# A nanobody against the helix and strand edge of acylphosphatase

The binder covers a patch of acylphosphatase where a helix lies beside the edge of a β-sheet. This surface offers exposed backbone for strand pairing, hydrophobic side chains between helix and strand, and charged residues around the rim. The binder is a nanobody (VHH) of 126 residues, numbered sequentially along the chain rather than by an antibody scheme, and the target is numbered likewise.

Target sequence: MQLYVLITGRVQGVGFRNFTQLNAKQLGINGYAKNLPNGKVEVVAEGDKSQLDALIALLKEGPRYARVDALEIDERPFTGDYETFGVRY

Starting nanobody: EVQLQASGGGLVQAGGSLRLSCAASGRTLSDYATAWFRQAPGKEREFVTAITGNTPVISYTDSVKGRFTISRDNAKNTVYLEMNSLKPEDTAVYYCATNTGNGYLGGKSPEDYDYWGQGTQVTVSS

All structures and binding verdicts here are computed, and none has been checked by experiment.

In the starting model, the binder's CDR2 loop runs along the sheet edge, where Pro56 pairs its backbone with target Leu71, and Ile58 with target Leu71 and Ile73. From CDR3, Tyr104 lies on the target's helix and Leu105 rests against target Leu3 and Ile73. In the framework, Tyr60 meets target Glu72, while Lys65 forms a salt bridge with target Asp74, which also has the binder's like-charged Asp62 nearby. Each round makes one mutation in the parent, the best design so far, and is judged against it.

## Around the target's Lys60

Round 1 puts phenylalanine in place of the binder's Val57, a mutation predicted to be strongly affinity-reducing. Valine sits between helix and strand, against target Lys60, Leu71 and Ile73, and its branched side chain suits an extended backbone. With phenylalanine, no reliable binding pose emerges. The ring is probably too large for a space so close to the paired strands.

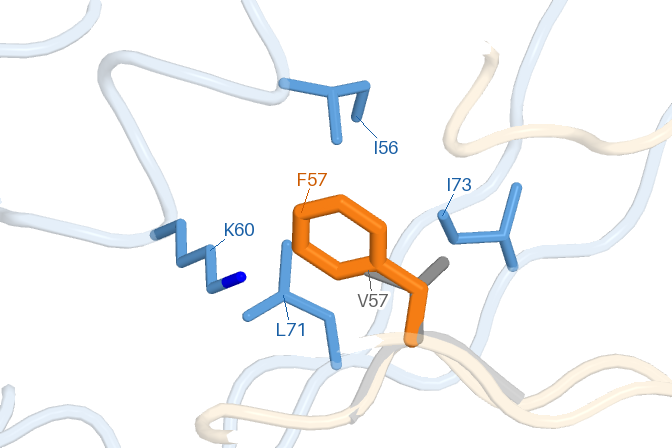
Phenylalanine in place of Val57 beside target Ile56, Lys60, Leu71 and Ile73, with the old side chain gray, the new one orange and the target's residues blue. Only one of the repeated predictions is pictured each time, with dashes for its possible hydrogen bonds; the text goes by what most predictions agree on, which may be fewer bonds.

Carrying glutamine in place of Thr52 in round 2, the binder is predicted to bind far better than the parent. Either CDR2 residue only grazes target Lys60, so direct contact does not explain the gain. Elsewhere, the binder's Tyr104 gains a hydrogen bond to Lys60 and another from its backbone to target Asp53, and Leu105 reaches target Lys49, while Thr55 loses its packing on Lys60. Glutamine may help indirectly, by changing how the loops settle on the helix. This design becomes the parent.

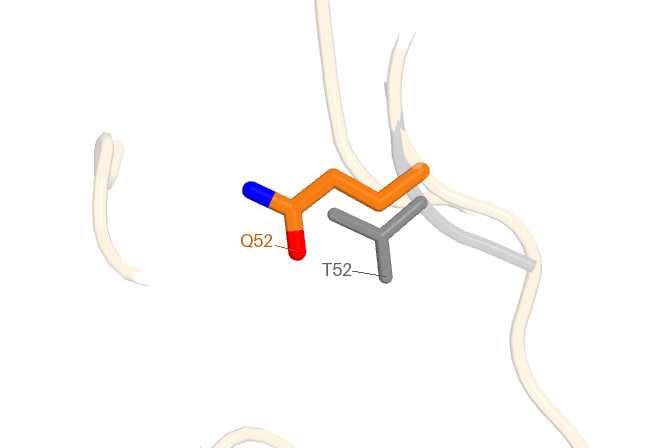
Glutamine in place of Thr52, with no target residue near enough to draw.

With alanine in place of the binder's Gly53 in round 3, predicted binding is far worse. The glycine makes only glancing contact with target Lys60, yet adding a methyl group leaves the model without a convincing pose. CDR2 may need a backbone conformation that glycine adopts easily, or there may be no room for a side chain.

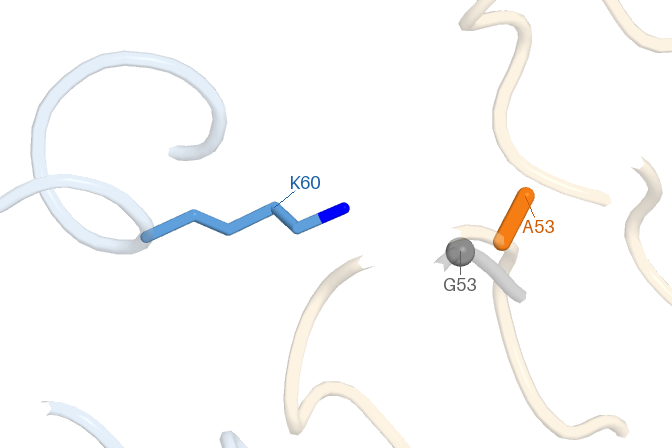
Alanine in place of Gly53, laid onto the parent's pose near target Lys60.

Round 4, with leucine in place of the binder's Tyr104, is classed as sharply lowering predicted affinity. Tyrosine lies across target Ile56, Ala57 and Lys60 and hydrogen-bonds to Asp53 and Lys60. The mutant cannot be placed on the target with confidence. Leucine keeps the hydrophobic character, so the site seems to want something more specific, probably a flat ring with a polar tip.

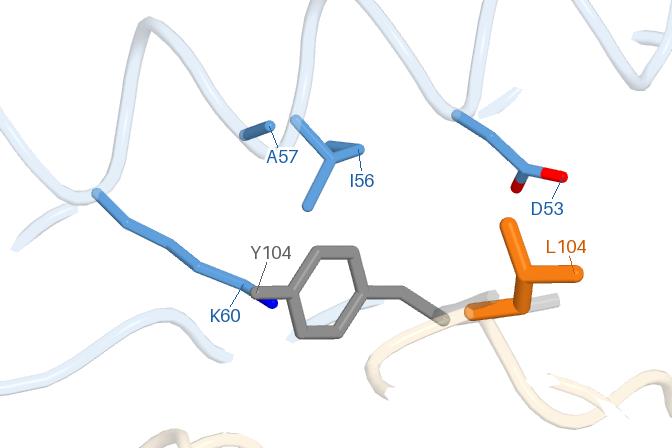
Leucine in place of Tyr104, with target Asp53, Ile56, Ala57 and Lys60.

Carrying proline in place of Gly53 in round 5, the binder is expected to bind far worse than the parent. Again, a light touch on target Lys60 gives way to an uncertain pose. Proline and alanine both add bulk and restrict the backbone, so either explanation from round 3 remains possible.

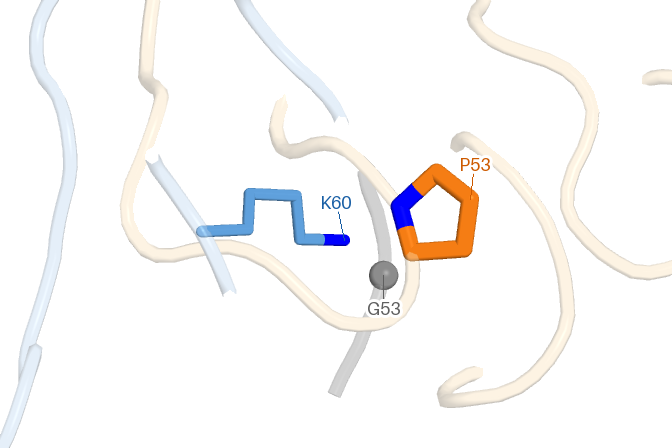
Proline in place of Gly53, overlaid on the parent's pose near target Lys60.

## The CDR3 flank and the strand edge

Under round 6's mutation, isoleucine in place of Gly107 in CDR3, modelled binding is better. Neither residue keeps steady contact with the target. The binder's Thr55 regains its packing on target Lys60, while Leu105 leaves target Leu3. These shifts do not clearly account for the gain, though a branched residue might steady the loop. Ile107 joins Gln52 in the parent.

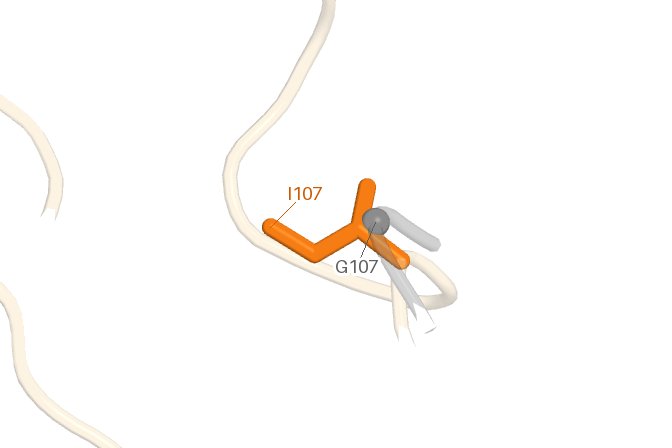
Isoleucine in place of Gly107, with no target residue close enough to show.

Round 7 puts proline in place of the binder's Thr55, and the prediction classes it as affinity-enhancing. Threonine packs against target Lys60 and Val68; proline keeps both and adds Asp69. Its ring plausibly fits this surface more closely and stiffens CDR2 just ahead of the paired strand. The parent now carries Gln52, Pro55 and Ile107.

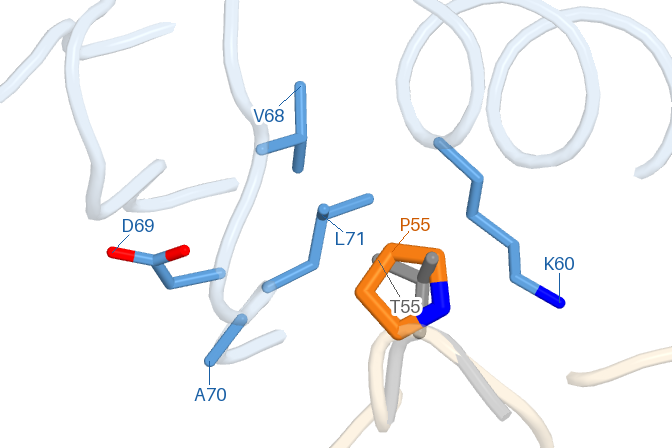
Proline in place of Thr55, with target Lys60, Val68, Asp69, Ala70 and Leu71.

Carrying tryptophan in place of Ser59 in round 8, the binder is predicted to bind worse than the parent. Serine rests on target Ile73. Tryptophan does too, and also packs against and hydrogen-bonds to target Glu75. In the parent, however, CDR3 engages Glu75 through Leu105 and the backbone of Gly106, and both contacts disappear. Leu105 now meets target Met1 and Leu3, and Tyr104 meets target Ala57. The indole appears to compete with CDR3 for Glu75, so the mutation is dropped despite its added contacts.

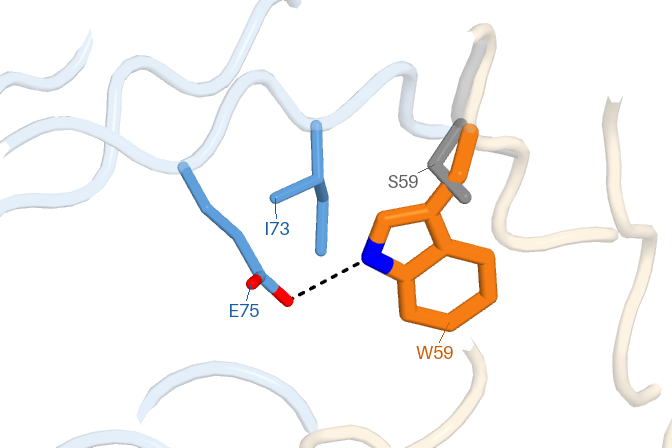
Tryptophan in place of Ser59, beside target Ile73 and Glu75.

## Side chains facing the helix

With lysine in place of the binder's Leu105 in round 9, computed binding is far worse. In the current parent, leucine nestles among target Lys49, Leu52, Asp53, Ile56 and Glu75, and its backbone hydrogen-bonds to Asp53. Lysine holds no steady contact, despite the acids nearby. The binder's Val57 also loses target Ile56 and Leu71, and Tyr104 loses its backbone bond to Asp53. This pocket seems to need a hydrophobic occupant, even though its rim is charged.

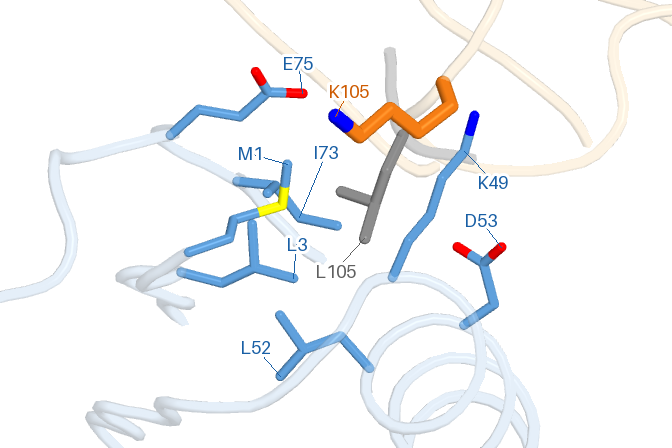
Lysine in place of Leu105, with target residues including Lys49, Leu52, Asp53 and Glu75.

Round 10 tries arginine in place of the binder's Tyr104, and it ranks as strongly affinity-reducing in the model. Arginine forms salt bridges with target Asp53 and Glu75 but gives up tyrosine's packing on Ile56 and Lys60, along with its hydrogen bond to Lys60. CDR2 loosens too, as Pro55 leaves target Asp69 and Val57 leaves target Ile56 and Leu71. Exposed charge pairs apparently cannot replace a ring seated on the helix.

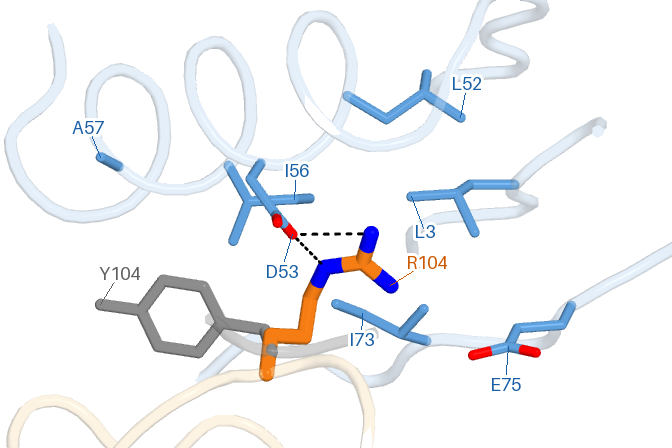
Arginine in place of Tyr104, with target residues including Asp53, Ile56, Ala57 and Glu75.

Carrying glycine in place of Val57 in round 11, the binder is expected to bind far worse than the parent. Valine here packs against target Ile56, Lys60, Leu71 and Ile73, whereas glycine only brushes the last three. The binder's Gln52 and Pro55 gain backbone hydrogen bonds to Lys60 and Tyr104 picks up target Ala57, but Tyr104 loses its own bond to Lys60. Together with round 1, this suggests a size requirement: phenylalanine overfills the space and glycine leaves it empty.

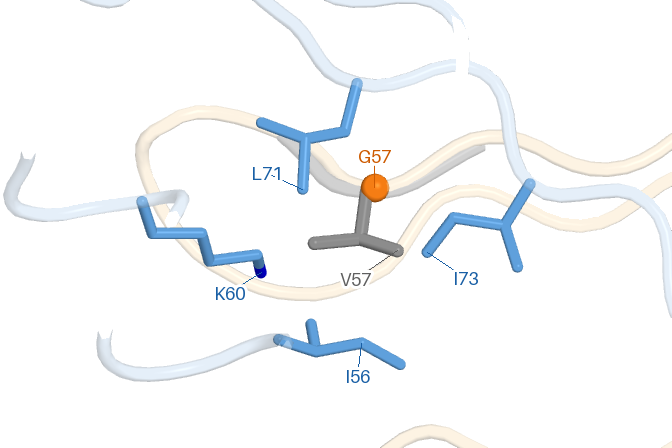
Glycine in place of Val57, with target Ile56, Lys60, Leu71 and Ile73.

## Along CDR3

Under valine in place of the binder's Gly106 in round 12, predicted binding is far worse. Glycine's backbone hydrogen-bonds to target Glu75, which valine scarcely reaches. The binder's Val57 loses target Ile56 and Leu71, and Tyr104 loses its bond to Lys60. New contacts from Ser59 to the backbone of target Ile73, Tyr104 to target Ala57 and Leu105 to target Leu3 do not compensate. A branched side chain probably distorts the loop and shifts the pose.

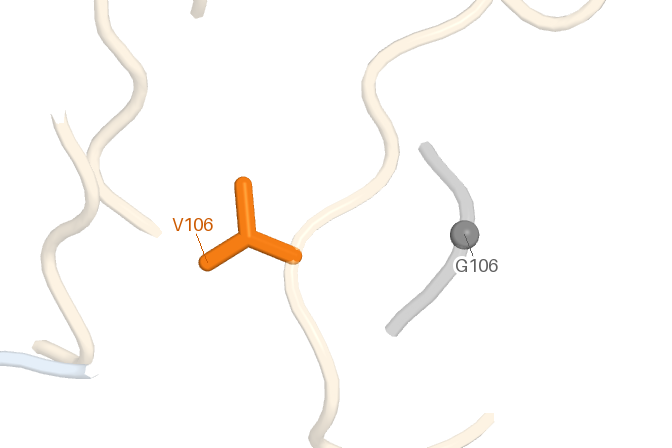
Valine in place of Gly106, with the parent laid onto the new pose and no target residue near enough to draw.

Round 13, serine in place of the binder's Glu111, is predicted to be about affinity-neutral. Neither side chain has a lasting contact with the target, which fits the small consequence of removing this charge. The parent keeps its glutamate.

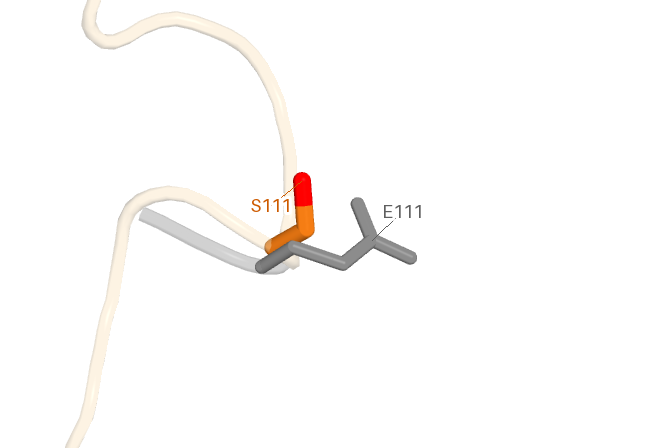
Serine in place of Glu111, with no target residue within drawing distance.

Carrying isoleucine in place of Gly106 in round 14, the binder is modelled as binding far worse than the parent. As with valine, the backbone bond to target Glu75 fades to a faint touch, and Val57 and Tyr104 suffer the same losses. The Ser59 and Tyr104 gains recur, and the binder's Lys65 packs against target Asp74. The repeated pattern supports a need for glycine's small size or flexibility, although only branched replacements have been tested.

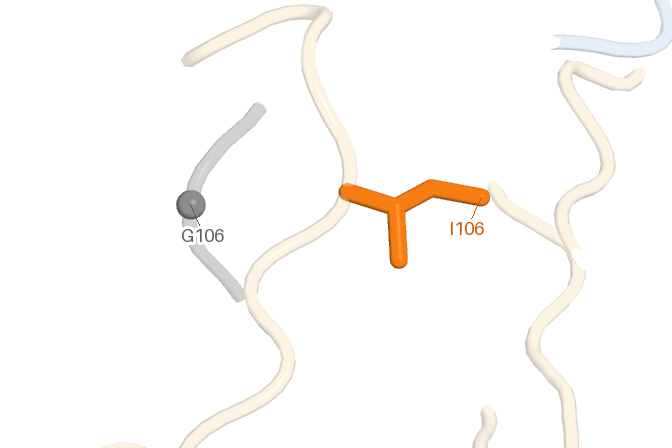
Isoleucine in place of Gly106, with the parent overlaid on the new pose and no target residue close enough to show.

With glutamate in place of the binder's Leu105 in round 15, expected binding is far worse. Glutamate packs against target Lys49 and forms a salt bridge with it, but abandons Leu52 and Ile56 and sits near the like-charged Glu75. The binder's Val57 loses target Ile56, Lys60 and Leu71, while Tyr104 gains contacts with target Leu3, Ile73 and Asp53. Since both charges fare badly at position 105, lost hydrophobic packing is the likeliest shared cause.

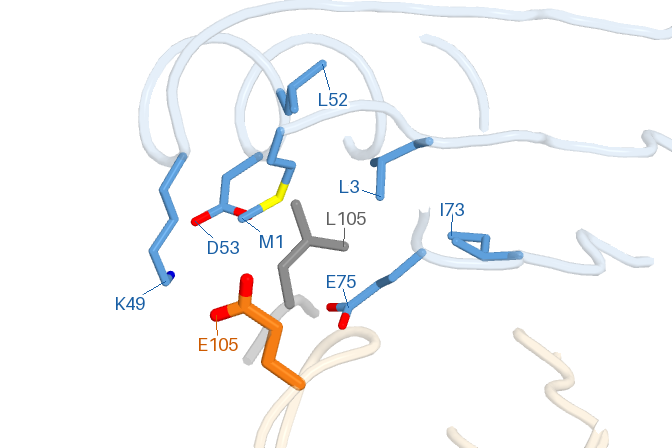
Glutamate in place of Leu105, with target residues including Lys49, Leu52, Asp53 and Glu75.

Round 16 puts asparagine in place of the binder's Tyr104, a mutation classed as strongly reducing predicted affinity. No dependable pose remains. Asparagine can form hydrogen bonds, but it probably lacks the reach and surface to cover target Ile56 and Lys60 as tyrosine does. Hydrophobic, charged and small polar replacements have all fallen short here.

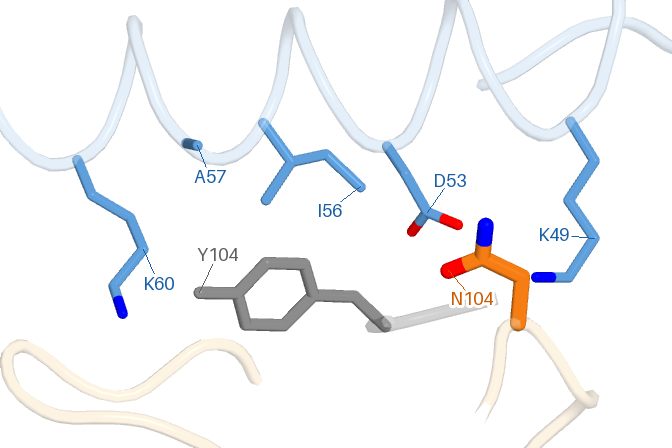
Asparagine in place of Tyr104, laid onto the parent's pose with target Lys49, Asp53, Ile56, Ala57 and Lys60.

## The interface as a whole

The best design is the one from round 7, with glutamine in place of Thr52, proline in place of Thr55 and isoleucine in place of Gly107. It is predicted to bind far better than the starting nanobody, and its interface is modelled with confidence.

Final nanobody: EVQLQASGGGLVQAGGSLRLSCAASGRTLSDYATAWFRQAPGKEREFVTAIQGNPPVISYTDSVKGRFTISRDNAKNTVYLEMNSLKPEDTAVYYCATNTGNGYLGIKSPEDYDYWGQGTQVTVSS

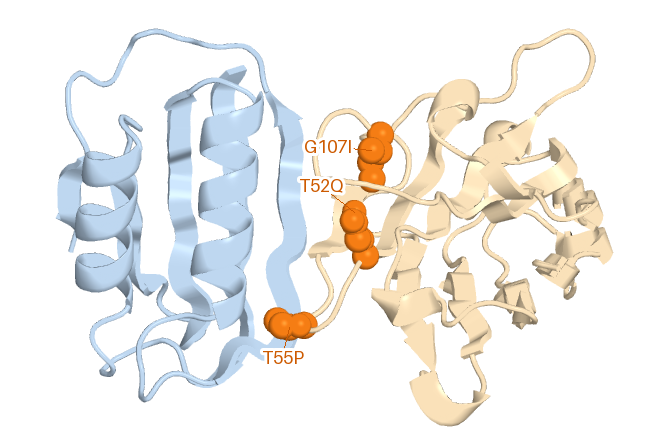
The final complex, with the target pale blue, the binder pale orange and the side chains that differ from the start as orange spheres.

The predictions favor a binder that pairs its CDR2 backbone with target Leu71 and Ile73 and fills the neighboring hydrophobic surface closely. On the binder, that means a compact branched residue at 57, tyrosine at 104 across the helix, and leucine at 105 against target Leu52 and Ile56. Proline suits position 55, and glutamine at 52 and isoleucine at 107 appear to help indirectly. The framework contacts persist but remain untested.

The models also favor keeping glycine at binder positions 53 and 106, and a small residue at 59 that leaves target Glu75 available to CDR3. They disfavor an aromatic ring or a missing side chain at 57, and any trade of packing for charge at 104 or 105, even when a salt bridge results.